# Substitutions in a nanobody against cephalosporin hydroxylase

The starting design is a 122-residue nanobody modelled with its CDR2 and CDR3 loops against a largely helical face of cephalosporin hydroxylase from Polynucleobacter. Nothing here was measured: all structures and outcomes are computed predictions.

Target sequence: MIEIGIFNGGSLKMWKDYFGSMATIVGVDINPGCKKYEEPGIEVVIGDQADPKFLQELSKQYPKFAVVIDDGGHRMEQQITTLEGLYAPLRDDGVYLCEDTHTSYMPAFGGGHLKTGTFIEYSKKLIDQLNAFHVEESPSLSKNYFTQATDSIHFYDSVVVIEKKSRIQPNQVVYGNQADFTYVAPSLSGKSP

Starting nanobody: QVQLQESGGGLVQAGDSLRLSCTTSGSSIIPLVMGWFRQAPGEEREFGASISIFDRPYYADSVKGRFTISRDNAKNTVYLQMNSLKAEDTAVYYCAAATPVSMEDEDYFAYWGQGTQVTVSS

Numbering is sequential along each chain, with no antibody scheme. In CDR2, F54 nestles against the target's E84, Y87, L126 and F146, while R56 forms a salt bridge with that same glutamate. In CDR3, V101, D105 and Y108 reach the area around the target's K53, Q56 and G85. Each mutant is compared with the parent, the best design up to that point.

## F54->I

Would F54->I be a gain or a loss for binding? A predicted loss. With isoleucine in CDR2, the mutant has no reliable pose. A branched side chain probably cannot replace the flat ring against the target's Y87, L126 and F146. The parent stays.

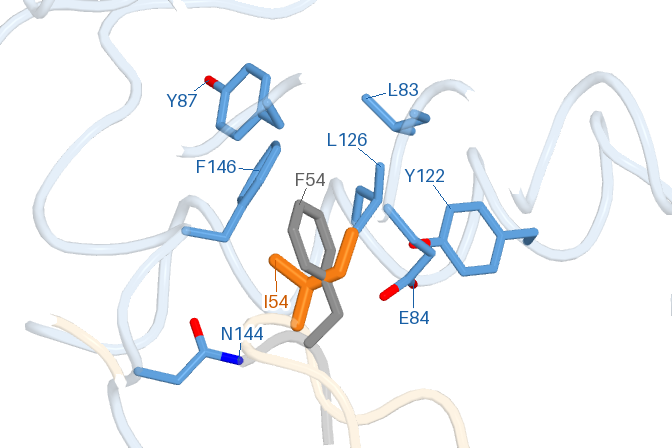
F54->I near target Y87, L126 and F146, with the old side chain gray, the new one orange and target residues blue. Only one of the repeated predictions is pictured each time, with dashes for its possible hydrogen bonds; the text counts only contacts that most of the models share.

## D105->S

How does binding shift, if at all, with D105->S? It is predicted to stay about level. CDR3 gives up its salt bridge to target K53, and serine only grazes target K60. The pose moves, bringing F54 onto target L83 and Y108 onto target P52, which may compensate. The substitution is not kept.

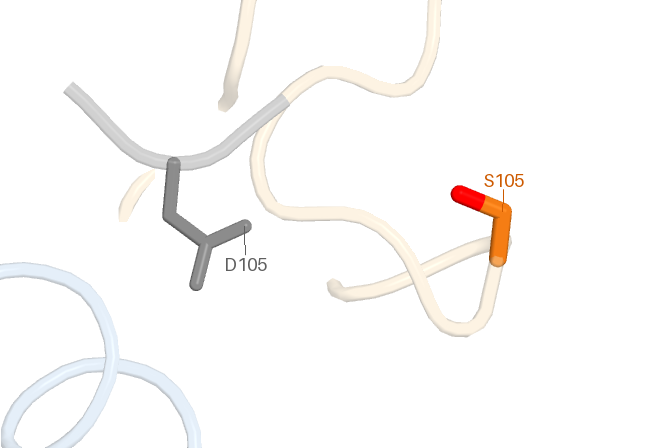
D105->S, with the old binder overlaid on the new pose and no target residue near enough to draw.

## D55->Y and S102->Q

Is D55->Y with S102->Q favourable or unfavourable? Unfavourable, in the model. In the parent, D55 in CDR2 hydrogen-bonds to target N144, and S102 in CDR3 brushes target Q56. The mutant cannot be placed with confidence. Either larger side chain could be responsible, and both are dropped.

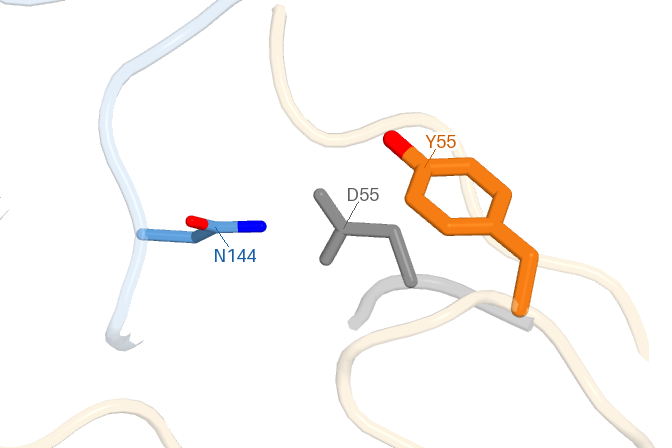
D55->Y beside target N144.

## P31->L and V101->P

What do P31->L and V101->P do to affinity? They are predicted to raise it. In CDR1, leucine rests on target Y145, which proline hardly reached. In CDR3, P101 trades valine's contact with target Q56 for P52, T81 and E84, keeping G85.

The pose shifts: target E84 releases the binder's R56 and Y58 and hydrogen-bonds to its S52, while T99 bonds to target Q56. Better packing at either substituted site could contribute. This mutant becomes the parent.

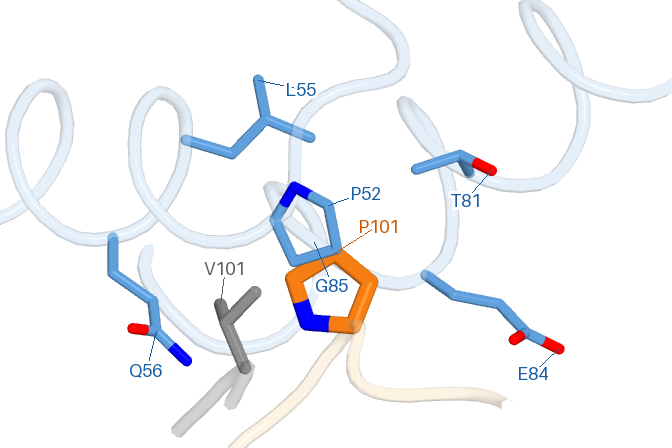
V101->P among target P52, Q56, T81, E84 and G85.

## Y108->L

Does Y108->L improve binding, or is it a liability? It improves predicted binding. Leucine covers target P52 and K53 just as tyrosine did, so this CDR3 site seems to need only nonpolar contact. Target Q56 also exchanges a hydrogen bond with the P100 backbone for one with S102, though the contacts do not clearly explain the gain. L108 is carried forward.

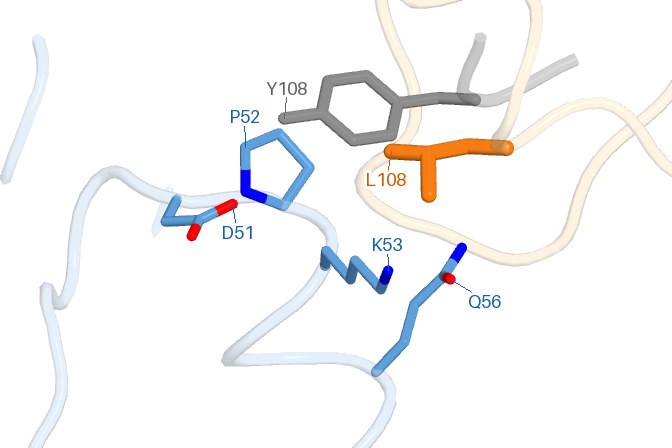
Y108->L beside target P52, K53 and Q56.

## S28->M and S52->D

How do S28->M and S52->D change affinity? They are expected to lower it sharply. Position 28 in CDR1 makes no lasting contact either way. In CDR2, aspartate replaces serine's hydrogen bond to target E84 with a neighbouring negative charge, and F54 and R56 slip off target L83 and I80, respectively. Repulsion is the likely cause, although the pair is not separated. Neither is kept.

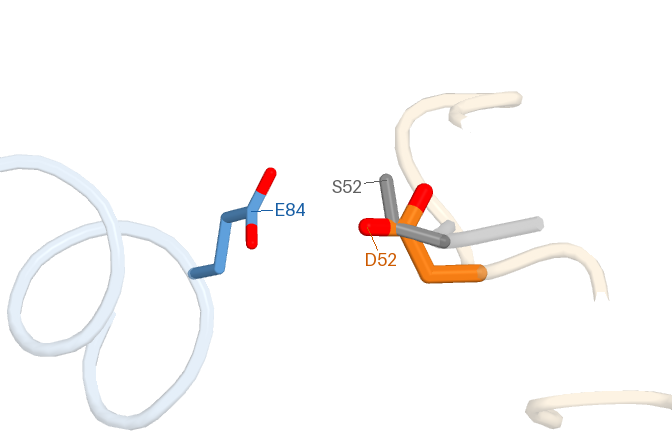
S52->D beside target E84.

## S102->Y

Would S102->Y be a gain or a loss? A large predicted loss. Serine hydrogen-bonds to target Q56, whereas tyrosine merely skims target P52, and the T99 backbone also loses its bond to that glutamine. The bulky ring probably unsettles this stretch of CDR3. The parent stays.

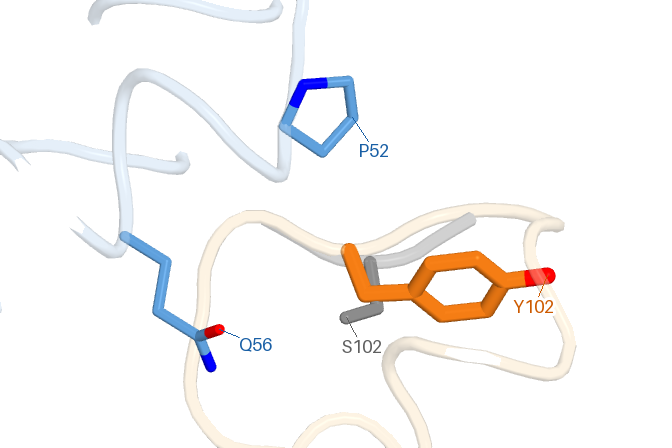
S102->Y near target P52 and Q56.

## S28->A and M103->F

Which way does binding move with S28->A and M103->F? Hardly at all, by prediction. Position 28 remains out of contact. In CDR3, phenylalanine keeps methionine's contact with target T81 and adds P52. Target Q56 gains a hydrogen bond to the P101 backbone but loses those to the T99 and S102 side chains, perhaps cancelling any benefit. The pair is not adopted.

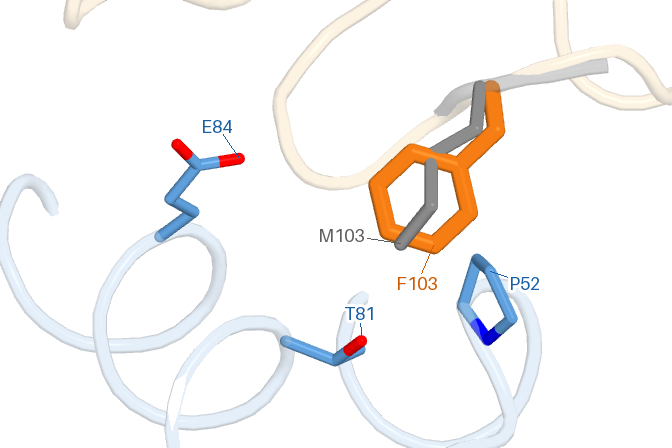
M103->F near target P52, T81 and E84.

## R56->P

Is R56->P favourable or unfavourable? Strongly unfavourable, as modelled. The binder's arginine lies along target I80 and Y122, and with proline no dependable pose emerges. Proline lacks that reach and may also distort the CDR2 backbone. Arginine stays.

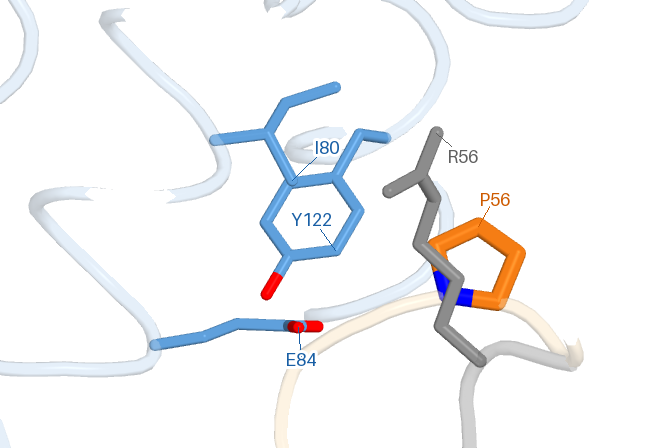
R56->P overlaid on the parent's pose, near target I80, E84 and Y122.

## P101->V and E104->D

What do P101->V and E104->D do to affinity? They greatly reduce the predicted affinity. Neither acid at CDR3 position 104 holds a contact. Valine touches target Q56 but gives up proline's contacts with T81 and E84, and hydrogen bonds from the T99 backbone and S102 to target Q56 disappear. This points to position 101 without clearing E104->D. Both are discarded.

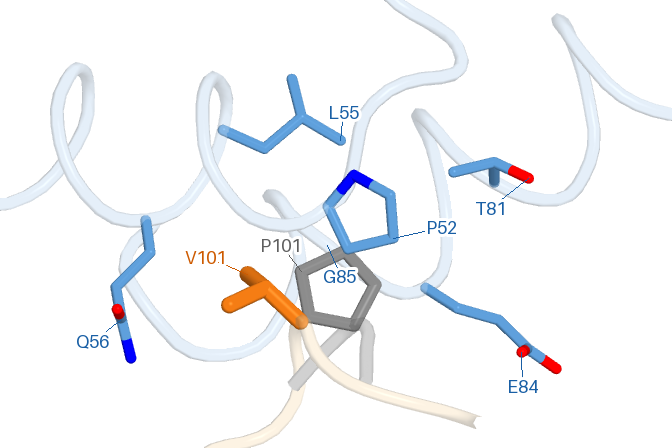
P101->V among target P52, L55, Q56, T81, E84 and G85.

## P101->A

Does P101->A help binding or hinder it? It is predicted to hinder it. Like valine, alanine loses target T81 and E84, and the T99 backbone bond to target Q56 goes too. This lone substitution shows that proline itself matters in the model, probably by both filling the site and shaping CDR3. The parent stays.

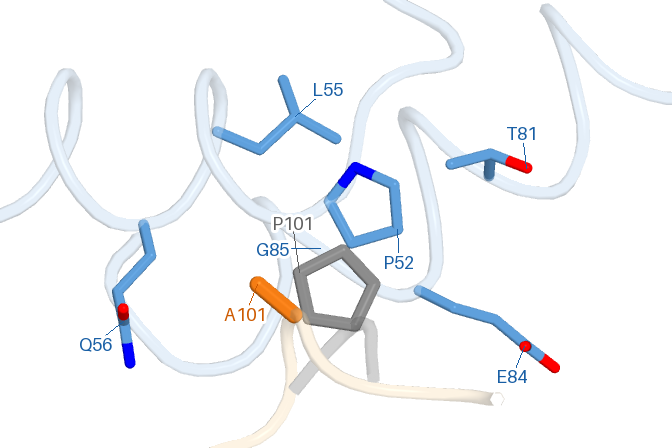
P101->A among target P52, L55, Q56, T81, E84 and G85.

## S28->G and P100->T

How do S28->G and P100->T change affinity? They are expected to raise it. In CDR3, threonine settles against target P52 and Q56, where proline made only glancing contacts. G28 stays out of contact, but nearby I30 moves from target N144, Y145 and Q148 to A88. The F54 backbone gains a hydrogen bond to target Q129, and R56 regains its salt bridge with target E84. Either substitution might free its loop to seat better. This mutant becomes the parent.

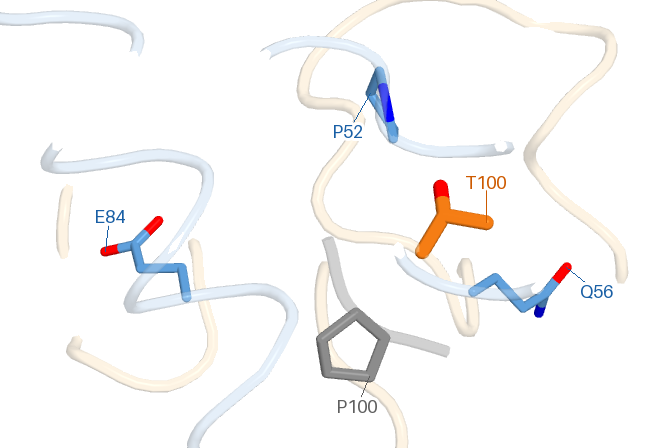
P100->T near target P52, Q56 and E84.

## M34->V

Would M34->V be a gain or a loss? Neither, in the model. This CDR1 position has no persistent target contact with either side chain, which fits the neutral result. Methionine stays.

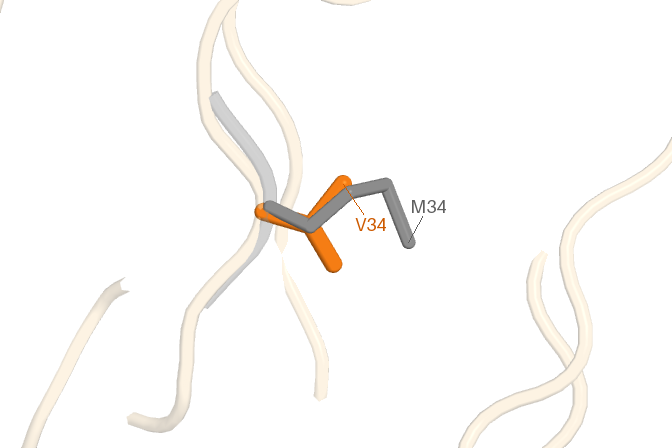
M34->V, with no target residue near enough to draw.

## S52->V and D55->N

How does binding shift with S52->V and D55->N? Steeply downward, by prediction. The parent's S52 and D55 hydrogen-bond to target E84 and N144, respectively, while the mutant has no trustworthy pose. Valine cannot donate serine's bond, and asparagine removes a charge, but their effects cannot be separated. Neither is kept.

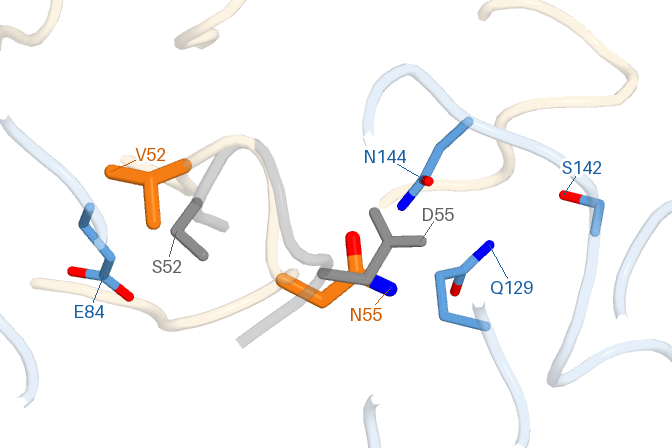
S52->V and D55->N near target E84, Q129, S142 and N144.

## F54->S

Is F54->S favourable or unfavourable? The model finds it strongly unfavourable. The parent's ring sits among target L83, E84, Y87, L126 and F146, and with serine the pose becomes uncertain. A small polar side chain presumably leaves this mostly hydrophobic site empty. Phenylalanine stays.

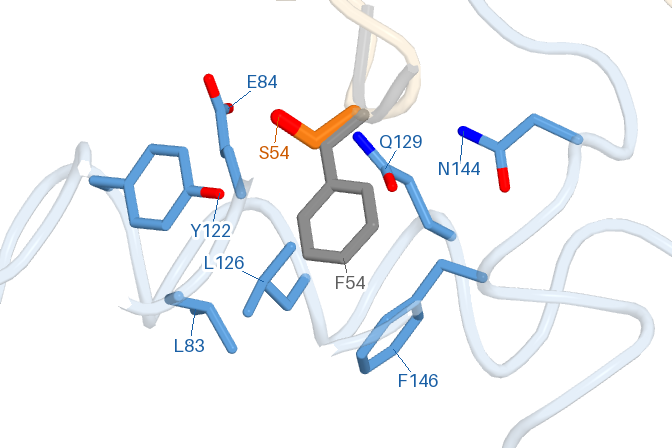
F54->S overlaid on the parent's pose, near target L83, E84, L126 and F146.

## S52->G

What does S52->G do to affinity? It greatly reduces the computed affinity. Glycine has no hydroxyl to offer target E84. R56 also loses its salt bridge there, and the F54 backbone its bond to target Q129. New bonds, including Y58 to target E84 and D105 to target K53, do not compensate. Serine seems to hold CDR2 in position, and it is retained.

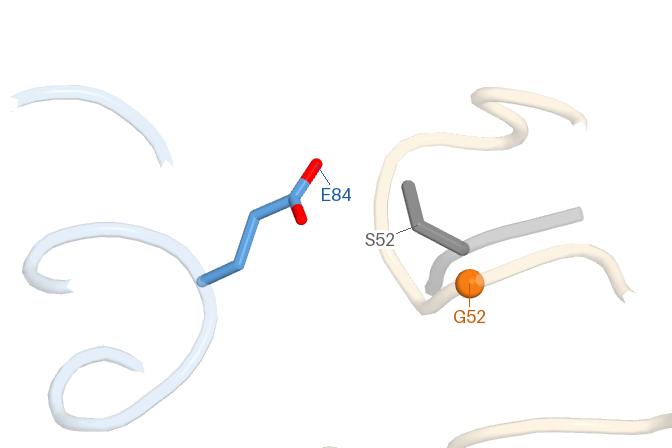
S52->G beside target E84.

## What this target wants

The best design carries S28->G, P31->L, P100->T, V101->P and Y108->L. It is predicted to bind far better than the starting design, with a confidently modelled interface.

Final nanobody: QVQLQESGGGLVQAGDSLRLSCTTSGSGIILLVMGWFRQAPGEEREFGASISIFDRPYYADSVKGRFTISRDNAKNTVYLQMNSLKAEDTAVYYCAAATTPSMEDEDLFAYWGQGTQVTVSS

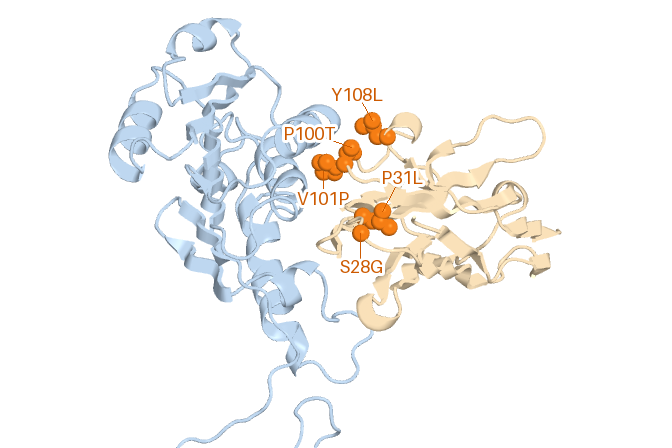
The final complex, with the target pale blue, the binder pale orange and side chains that differ from the start as orange spheres.

In CDR2, the predictions favor an aromatic F54 in the site lined by target L83, Y87, L126 and F146, a small hydrogen-bond donor at S52 facing target E84, and a long, positive R56 spanning target I80, Y122 and E84. D55 bonds to target N144, though it was never changed alone.

In CDR3, they favor proline at 101 against target P52, T81, E84 and G85, leucine at 108 on target P52 and K53, and small polar residues at 99, 100 and 102 around target P52 and Q56. The benefit of T100 is seen only together with G28.

They disfavor removing the ring at binder position 54 or the hydroxyl at 52, placing an acid beside target E84, putting proline at binder position 56, replacing P101, and adding bulk at 102.